Antibody recognition of the sulfhydryl light chain from Ostreidae

Target, the oyster sulfhydryl light chain (residues unprefixed): MCEITDSQREDIKSAFNLFDKDNSGFIDAAELKTVLQTLKQNPTDKDVEDMIAELDKNGNKKIEYDEFEKFMADKFKSPDEAEEEMRNAFKIFDKDGSGKIDAKELRHAMKSLGETMTDGEVDEMIKAADQDSDGKVDYSEFVKIMMK

Starting antibody Fv (heavy chain H: and light chain L:, each numbered sequentially): VH: EVQLQQSGPELVQPGASVKISCKTSGYTFKFGYMHWVKQSHGKSLEWIGGIFLRNLLTSYKQSFKDKATLTVDKSSSTAYMELNSLTSEDSAVYYCATGLLDYWGQGTLVTVSA VL: DILLTQSPAILSVSPGERVSFSCRASQSINDHLHWFQQRINGSPRLLIEYASKLVSGIPSRFSGSGSGTDFTLTINSVESEDIADYYCQQGRSNPLTFGSGTKLEIK

All structures and binding outcomes described here were computed, and none was measured.

1. The first design combined H:F31I, H:L57I and L:R92W. H:Phe31 had rested against the target's Glu115, Met117 and Met146, and H:Leu57 against Lys75, while the L:Arg92 backbone hydrogen-bonded to Ser78. Predicted recognition was far poorer than for the parent sequence, the best design so far, which was kept. No reliable binding geometry emerged to explain why.

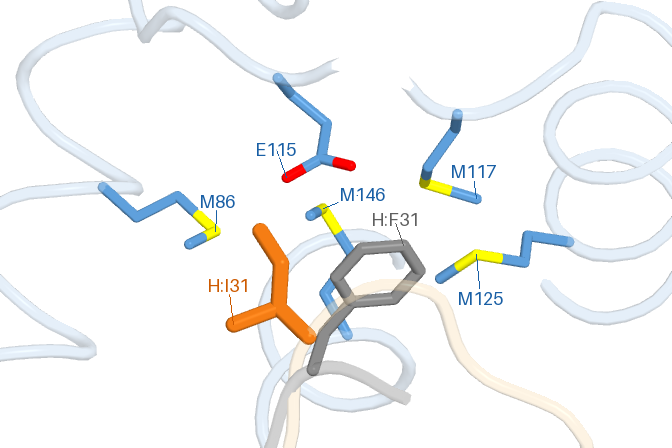
H:F31I overlaid on the parent complex near Glu115, Met117 and Met146, with the old side chain gray, the new one orange and target residues blue. Only one of the repeated predictions is pictured each time, with dashes for its possible hydrogen bonds; some don't hold up in repeat predictions, and the text doesn't count them.

2. H:G99T, L:S93L and L:N94Q came next. H:Gly99 had grazed Pro79, Met147 and Lys148; L:Ser93 had brushed Ser78, and L:Asn94 had leaned on it. The modelled variant engaged the target about as strongly as the parent sequence, which stayed. H:Thr99 hydrogen-bonded to the backbone of Met147, and L:Gln94 to that of Lys75 and Lys77. Losses elsewhere, including the backbone bond between H:Gly32 and Met146, may have offset these gains.

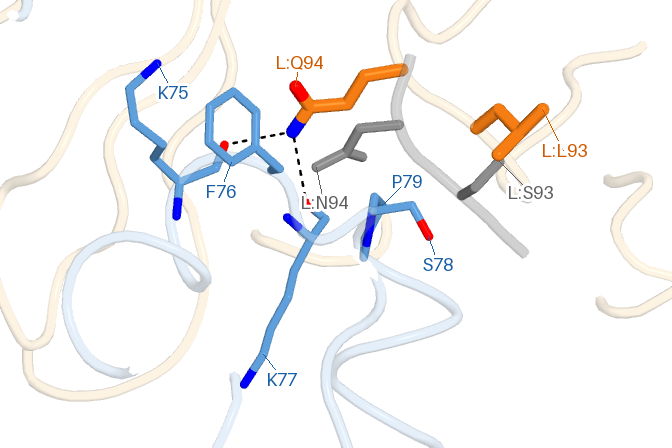
L:N94Q and L:S93L beside target residues Lys75 to Pro79.

3. This design carried H:Y33W, H:N55F and L:S93I. H:Tyr33 had lain against Pro79, Ala82 and Met147, whereas H:Asn55 only skimmed Met51, and L:Ser93 Ser78. In the calculations, the set appeared to compromise binding and was dropped. H:Phe55 reached Asp50, Met51 and Phe71, but H:Trp33 turned to Lys75, suggesting that the larger ring fitted the tyrosine's site poorly.

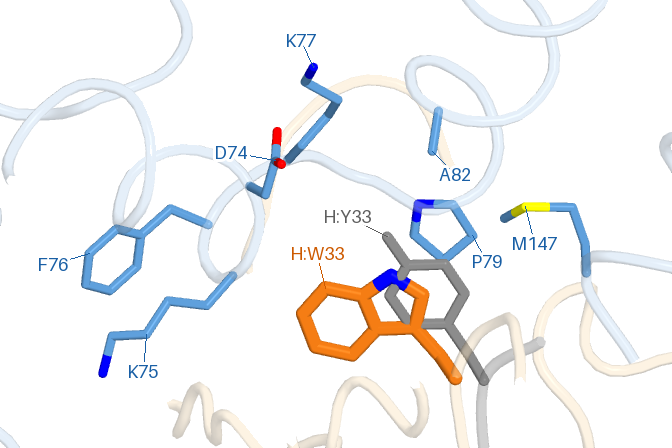
H:Y33W among Lys75, Pro79, Ala82 and Met147.

4. H:Y33A removed the same ring, and H:L56G removed a side chain lightly touching Gln41 and Asp47. Computed affinity worsened greatly, and the parent sequence stood. The model could not place the antibody reliably, perhaps because alanine left a gap between Pro79 and Met147.

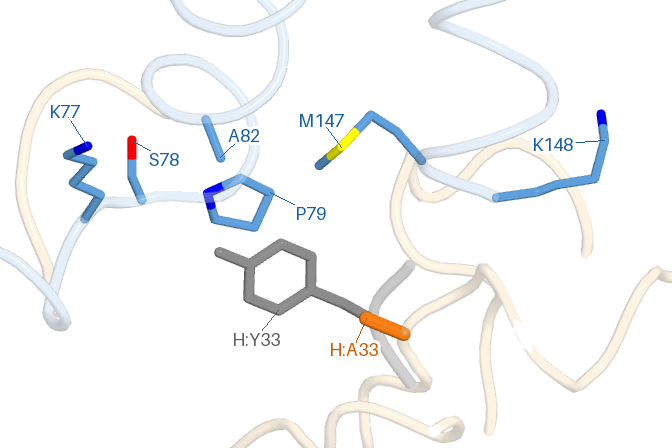
H:Y33A overlaid on the parent complex near Pro79, Ala82 and Met147.

5. H:K30E, L:G91D and L:S93G altered, respectively, a salt-bridge partner of Glu121, a glycine whose backbone bonded to Ser78, and a serine grazing Ser78. The variant was predicted to bind far less avidly than the parent sequence and was discarded. Its geometry was uncertain, but the new carboxylates may have been repelled by Glu121 and Asp80.

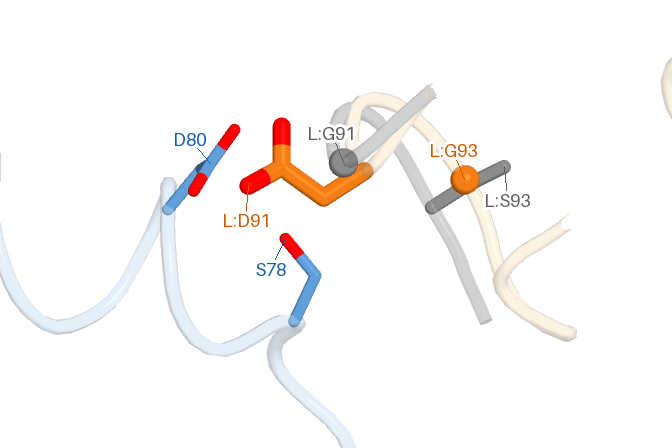
L:G91D and L:S93G overlaid on the parent complex near Ser78 and Asp80.

6. H:G32D, H:L53I and L:Y50V were tried together. H:Gly32 had bonded to the Met146 backbone, H:Leu53 had no lasting contact, and L:Tyr50 had hydrogen-bonded to Asp80 and Glu83. In silico, affinity fell sharply, and the parent sequence remained. No dependable complex formed; crowding at H:32 and loss of the tyrosine hydroxyl were both plausible causes.

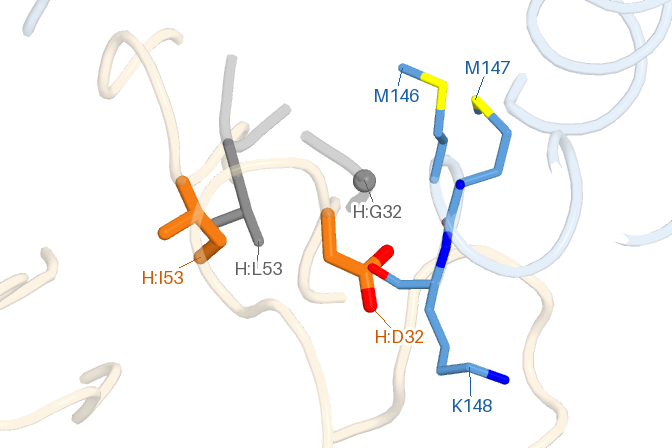
H:G32D and H:L53I overlaid on the parent complex near Met146, Met147 and Lys148.

7. H:G32P replaced that glycine again, and H:T98Y enlarged a residue lying against Lys148. Predicted recognition was much poorer than for the parent sequence, so neither was kept. No clear binding mode emerged. Proline restricts the backbone and tyrosine needs room, so either could have disturbed the fit around the target's C-terminal end.

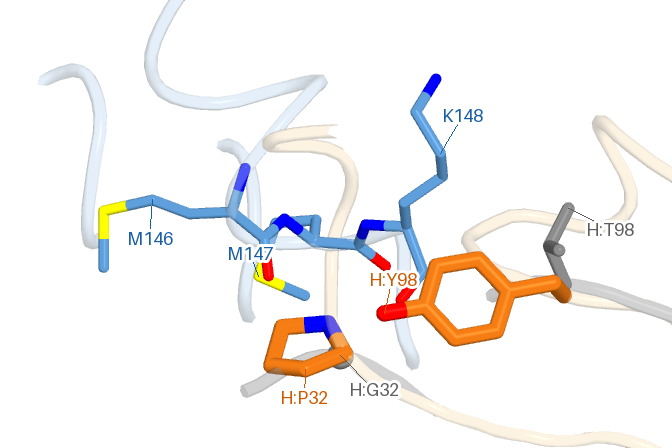
H:G32P and H:T98Y overlaid on the parent complex near Met146, Met147 and Lys148.

8. H:G32Y and H:Y33V changed the CDR-H1 residues facing Met146 and Met147, while L:E49I removed a framework salt bridge to Lys144. The modelled variant engaged the target far less strongly than the parent sequence and was set aside. Without a trustworthy structure, the effects of shape and charge could not be separated.

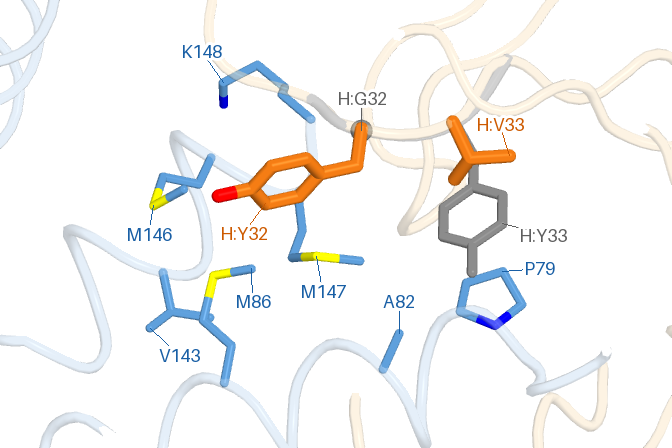
H:G32Y and H:Y33V overlaid on the parent complex near Pro79, Met146 and Met147.

9. H:F31L replaced the ring lying against Glu115, Met117 and Met146, and L:R92Y changed a backbone partner of Ser78. The pair appeared to compromise predicted binding severely and was dropped. The complex was poorly defined. As in design 1, H:31 lost a ring while L:92 gained one, so either could have been responsible.

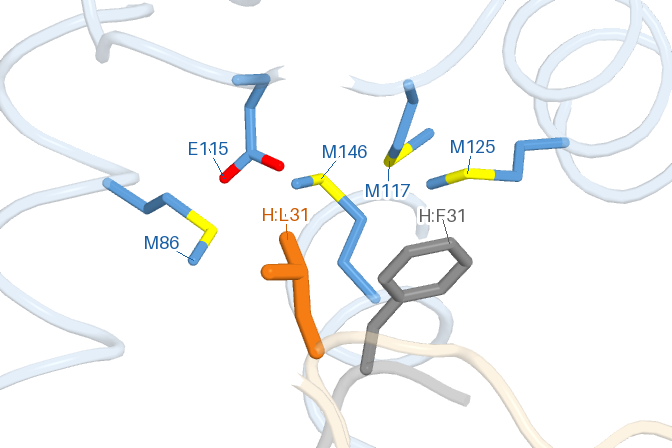
H:F31L near Glu115, Met117, Met125 and Met146.

10. H:H35F changed a histidine resting on Pro79, and H:R54Q neutralized an arginine paired with Glu115. Computed affinity worsened, leaving the parent sequence in place. H:Phe35 still met Pro79, and H:Gln54 hydrogen-bonded to Thr116. That neutral bond may have repaid the lost salt bridge only partly, although contacts with Met146 and Lys148 also lapsed.

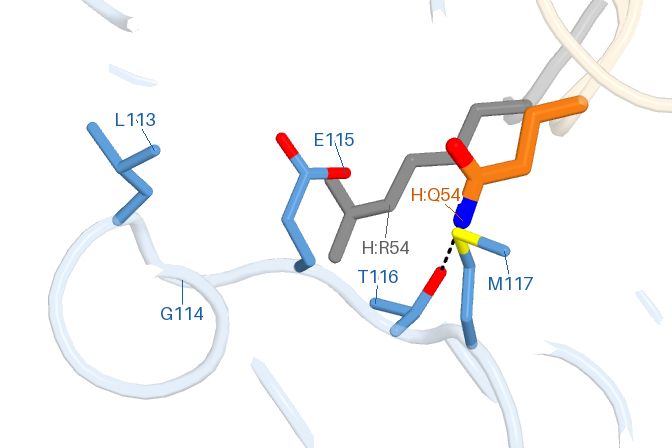
H:R54Q beside Glu115, Thr116 and Met117.

11. H:Y33T, L:H32N and L:Y50H altered the ring on Pro79, a histidine bonded to Asp80, and the tyrosine bonded to Asp80 and Glu83. The variant was expected to bind much less avidly than the parent sequence and was rejected. No reliable structure resulted, but the shorter side chains may have fallen short of this helix.

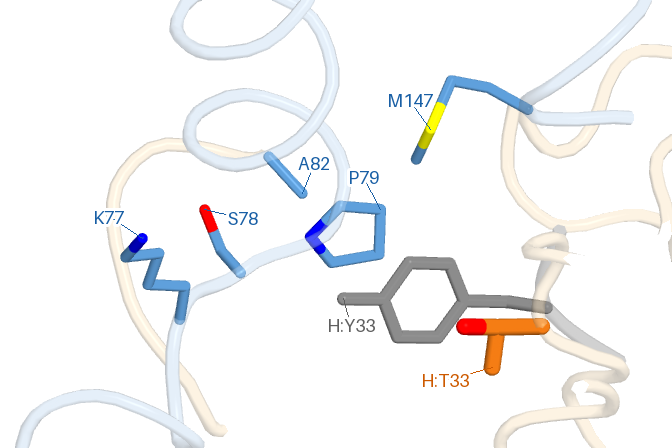
H:Y33T overlaid on the parent complex near Pro79, Ala82 and Met147.

12. H:Y33I alone replaced the tyrosine contacting Pro79, Ala82 and Met147. In silico, affinity dropped steeply, and the parent sequence was retained. Although the variant could not be placed with confidence, this replacement isolated the position. Hydrophobicity was apparently insufficient, and the site probably favored tyrosine's flat shape and reach.

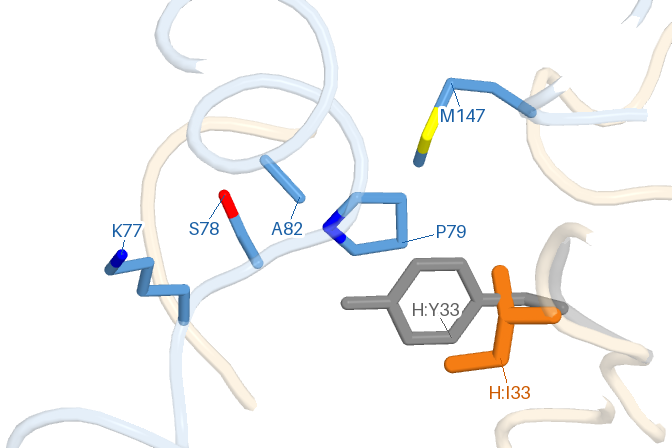
H:Y33I overlaid on the parent complex near Pro79, Ala82 and Met147.

13. H:N55L changed a CDR-H2 asparagine that had only skimmed Met51. Predicted recognition roughly equalled that of the parent sequence, which was kept. H:Leu55 settled against Phe71, but this nonpolar contact seemed to bring no net benefit.

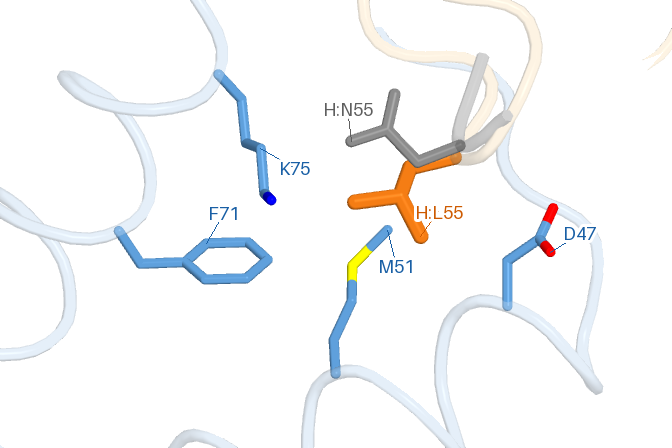
H:N55L near Asp47, Met51, Phe71 and Lys75.

14. H:L56V and H:T58A trimmed CDR-H2. H:Leu56 had brushed Gln41 and Asp47, and H:Thr58 had bonded to Gln41 through both backbone and side chain. The modelled variant engaged the target more strongly and became the parent sequence. H:Val56 rested against Asp47, H:Ala58 kept the backbone bond, and H:Arg54 gained a salt bridge to Glu54. Smaller side chains may have seated the loop better, though neither replacement was tested alone.

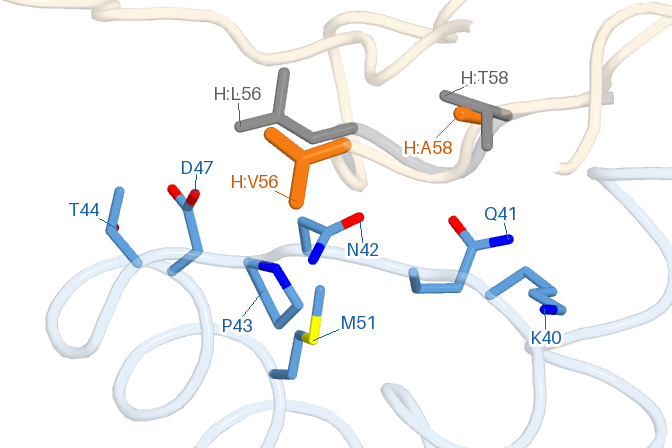
H:L56V and H:T58A near Gln41, Asn42 and Asp47.

15. H:F52R replaced a CDR-H2 phenylalanine lying against Asp74. It appeared to boost predicted binding and was carried forward. H:Arg52 kept that contact and formed salt bridges to Asp74 and Glu115. A cation probably suited these carboxylates better than a nonpolar ring, enough to outweigh losses that included the H:Lys30 salt bridge and the H:Gly32 backbone bond.

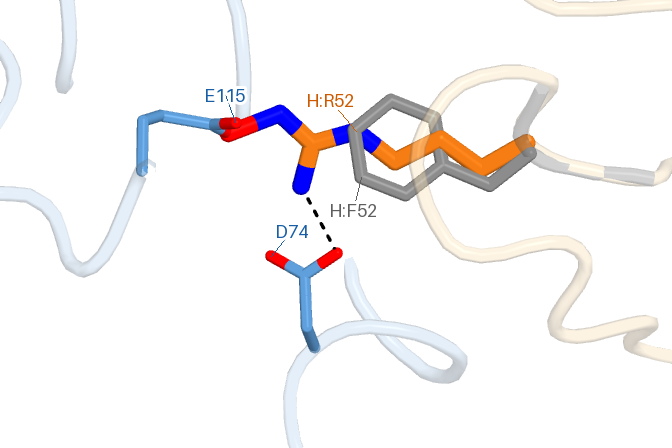
H:F52R with Asp74 and Glu115.

16. H:L100N, L:H32K and L:N94L were combined. H:Leu100 had contacted Lys144 and Met147, L:His32 had bonded to Asp80, and L:Asn94 had leaned on Ser78 while bonding to the Lys77 backbone. Computed affinity improved over the parent sequence, and all three were kept. L:Lys32 stayed against Asp80 and formed a salt bridge to Glu84, L:Leu94 lay along Phe76, Lys77 and Ser78, and the H:Gly32 bond returned. H:Asn100 merely grazed Met147. The light-chain contacts plausibly drove the gain, but no replacement was isolated.

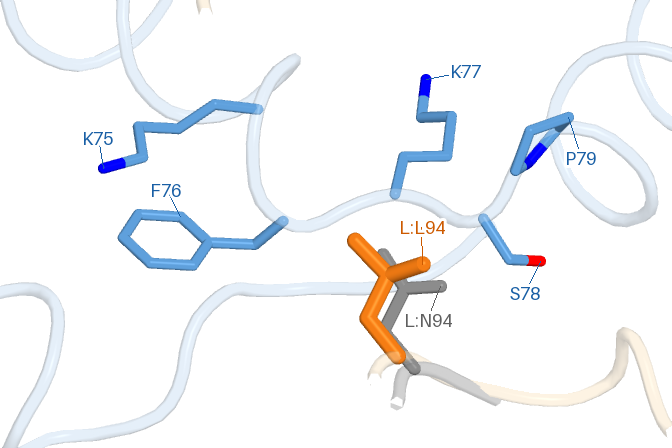
L:N94L beside Phe76, Lys77 and Ser78.

Design 16 was the best overall, with predicted binding far better than at the start. It carried H:F52R, H:L56V, H:T58A, H:L100N, L:H32K and L:N94L.

Its sequence: VH: EVQLQQSGPELVQPGASVKISCKTSGYTFKFGYMHWVKQSHGKSLEWIGGIRLRNVLASYKQSFKDKATLTVDKSSSTAYMELNSLTSEDSAVYYCATGNLDYWGQGTLVTVSA VL: DILLTQSPAILSVSPGERVSFSCRASQSINDKLHWFQQRINGSPRLLIEYASKLVSGIPSRFSGSGSGTDFTLTINSVESEDIADYYCQQGRSLPLTFGSGTKLEIK

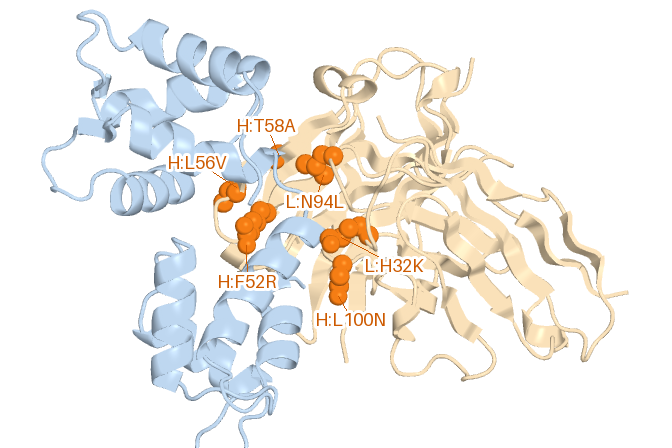
The final complex, with the target pale blue, the antibody pale orange and side chains that differ from the start shown as orange spheres.

The predictions favored keeping H:Tyr33 against Pro79 and Met147. Combined replacements, and so weaker evidence, also supported keeping the H:Phe31 ring among the target's methionines, glycine at H:32, the L:Tyr50 hydroxyl at Asp80 and Glu83, and acidic L:Glu49 opposite Lys144. Gains came with long cations facing acidic residues, most clearly H:Arg52 and possibly L:Lys32. They also accompanied compact side chains at H:56 and H:58 and a nonpolar one at L:94.

The predictions disfavored every tested substitute for H:Tyr33. They also went against designs that enlarged H:Gly32, placed acids near Glu121 and Asp80, or removed the charge at H:54. Extra contacts alone, such as that of leucine at H:55, did not ensure a predicted gain.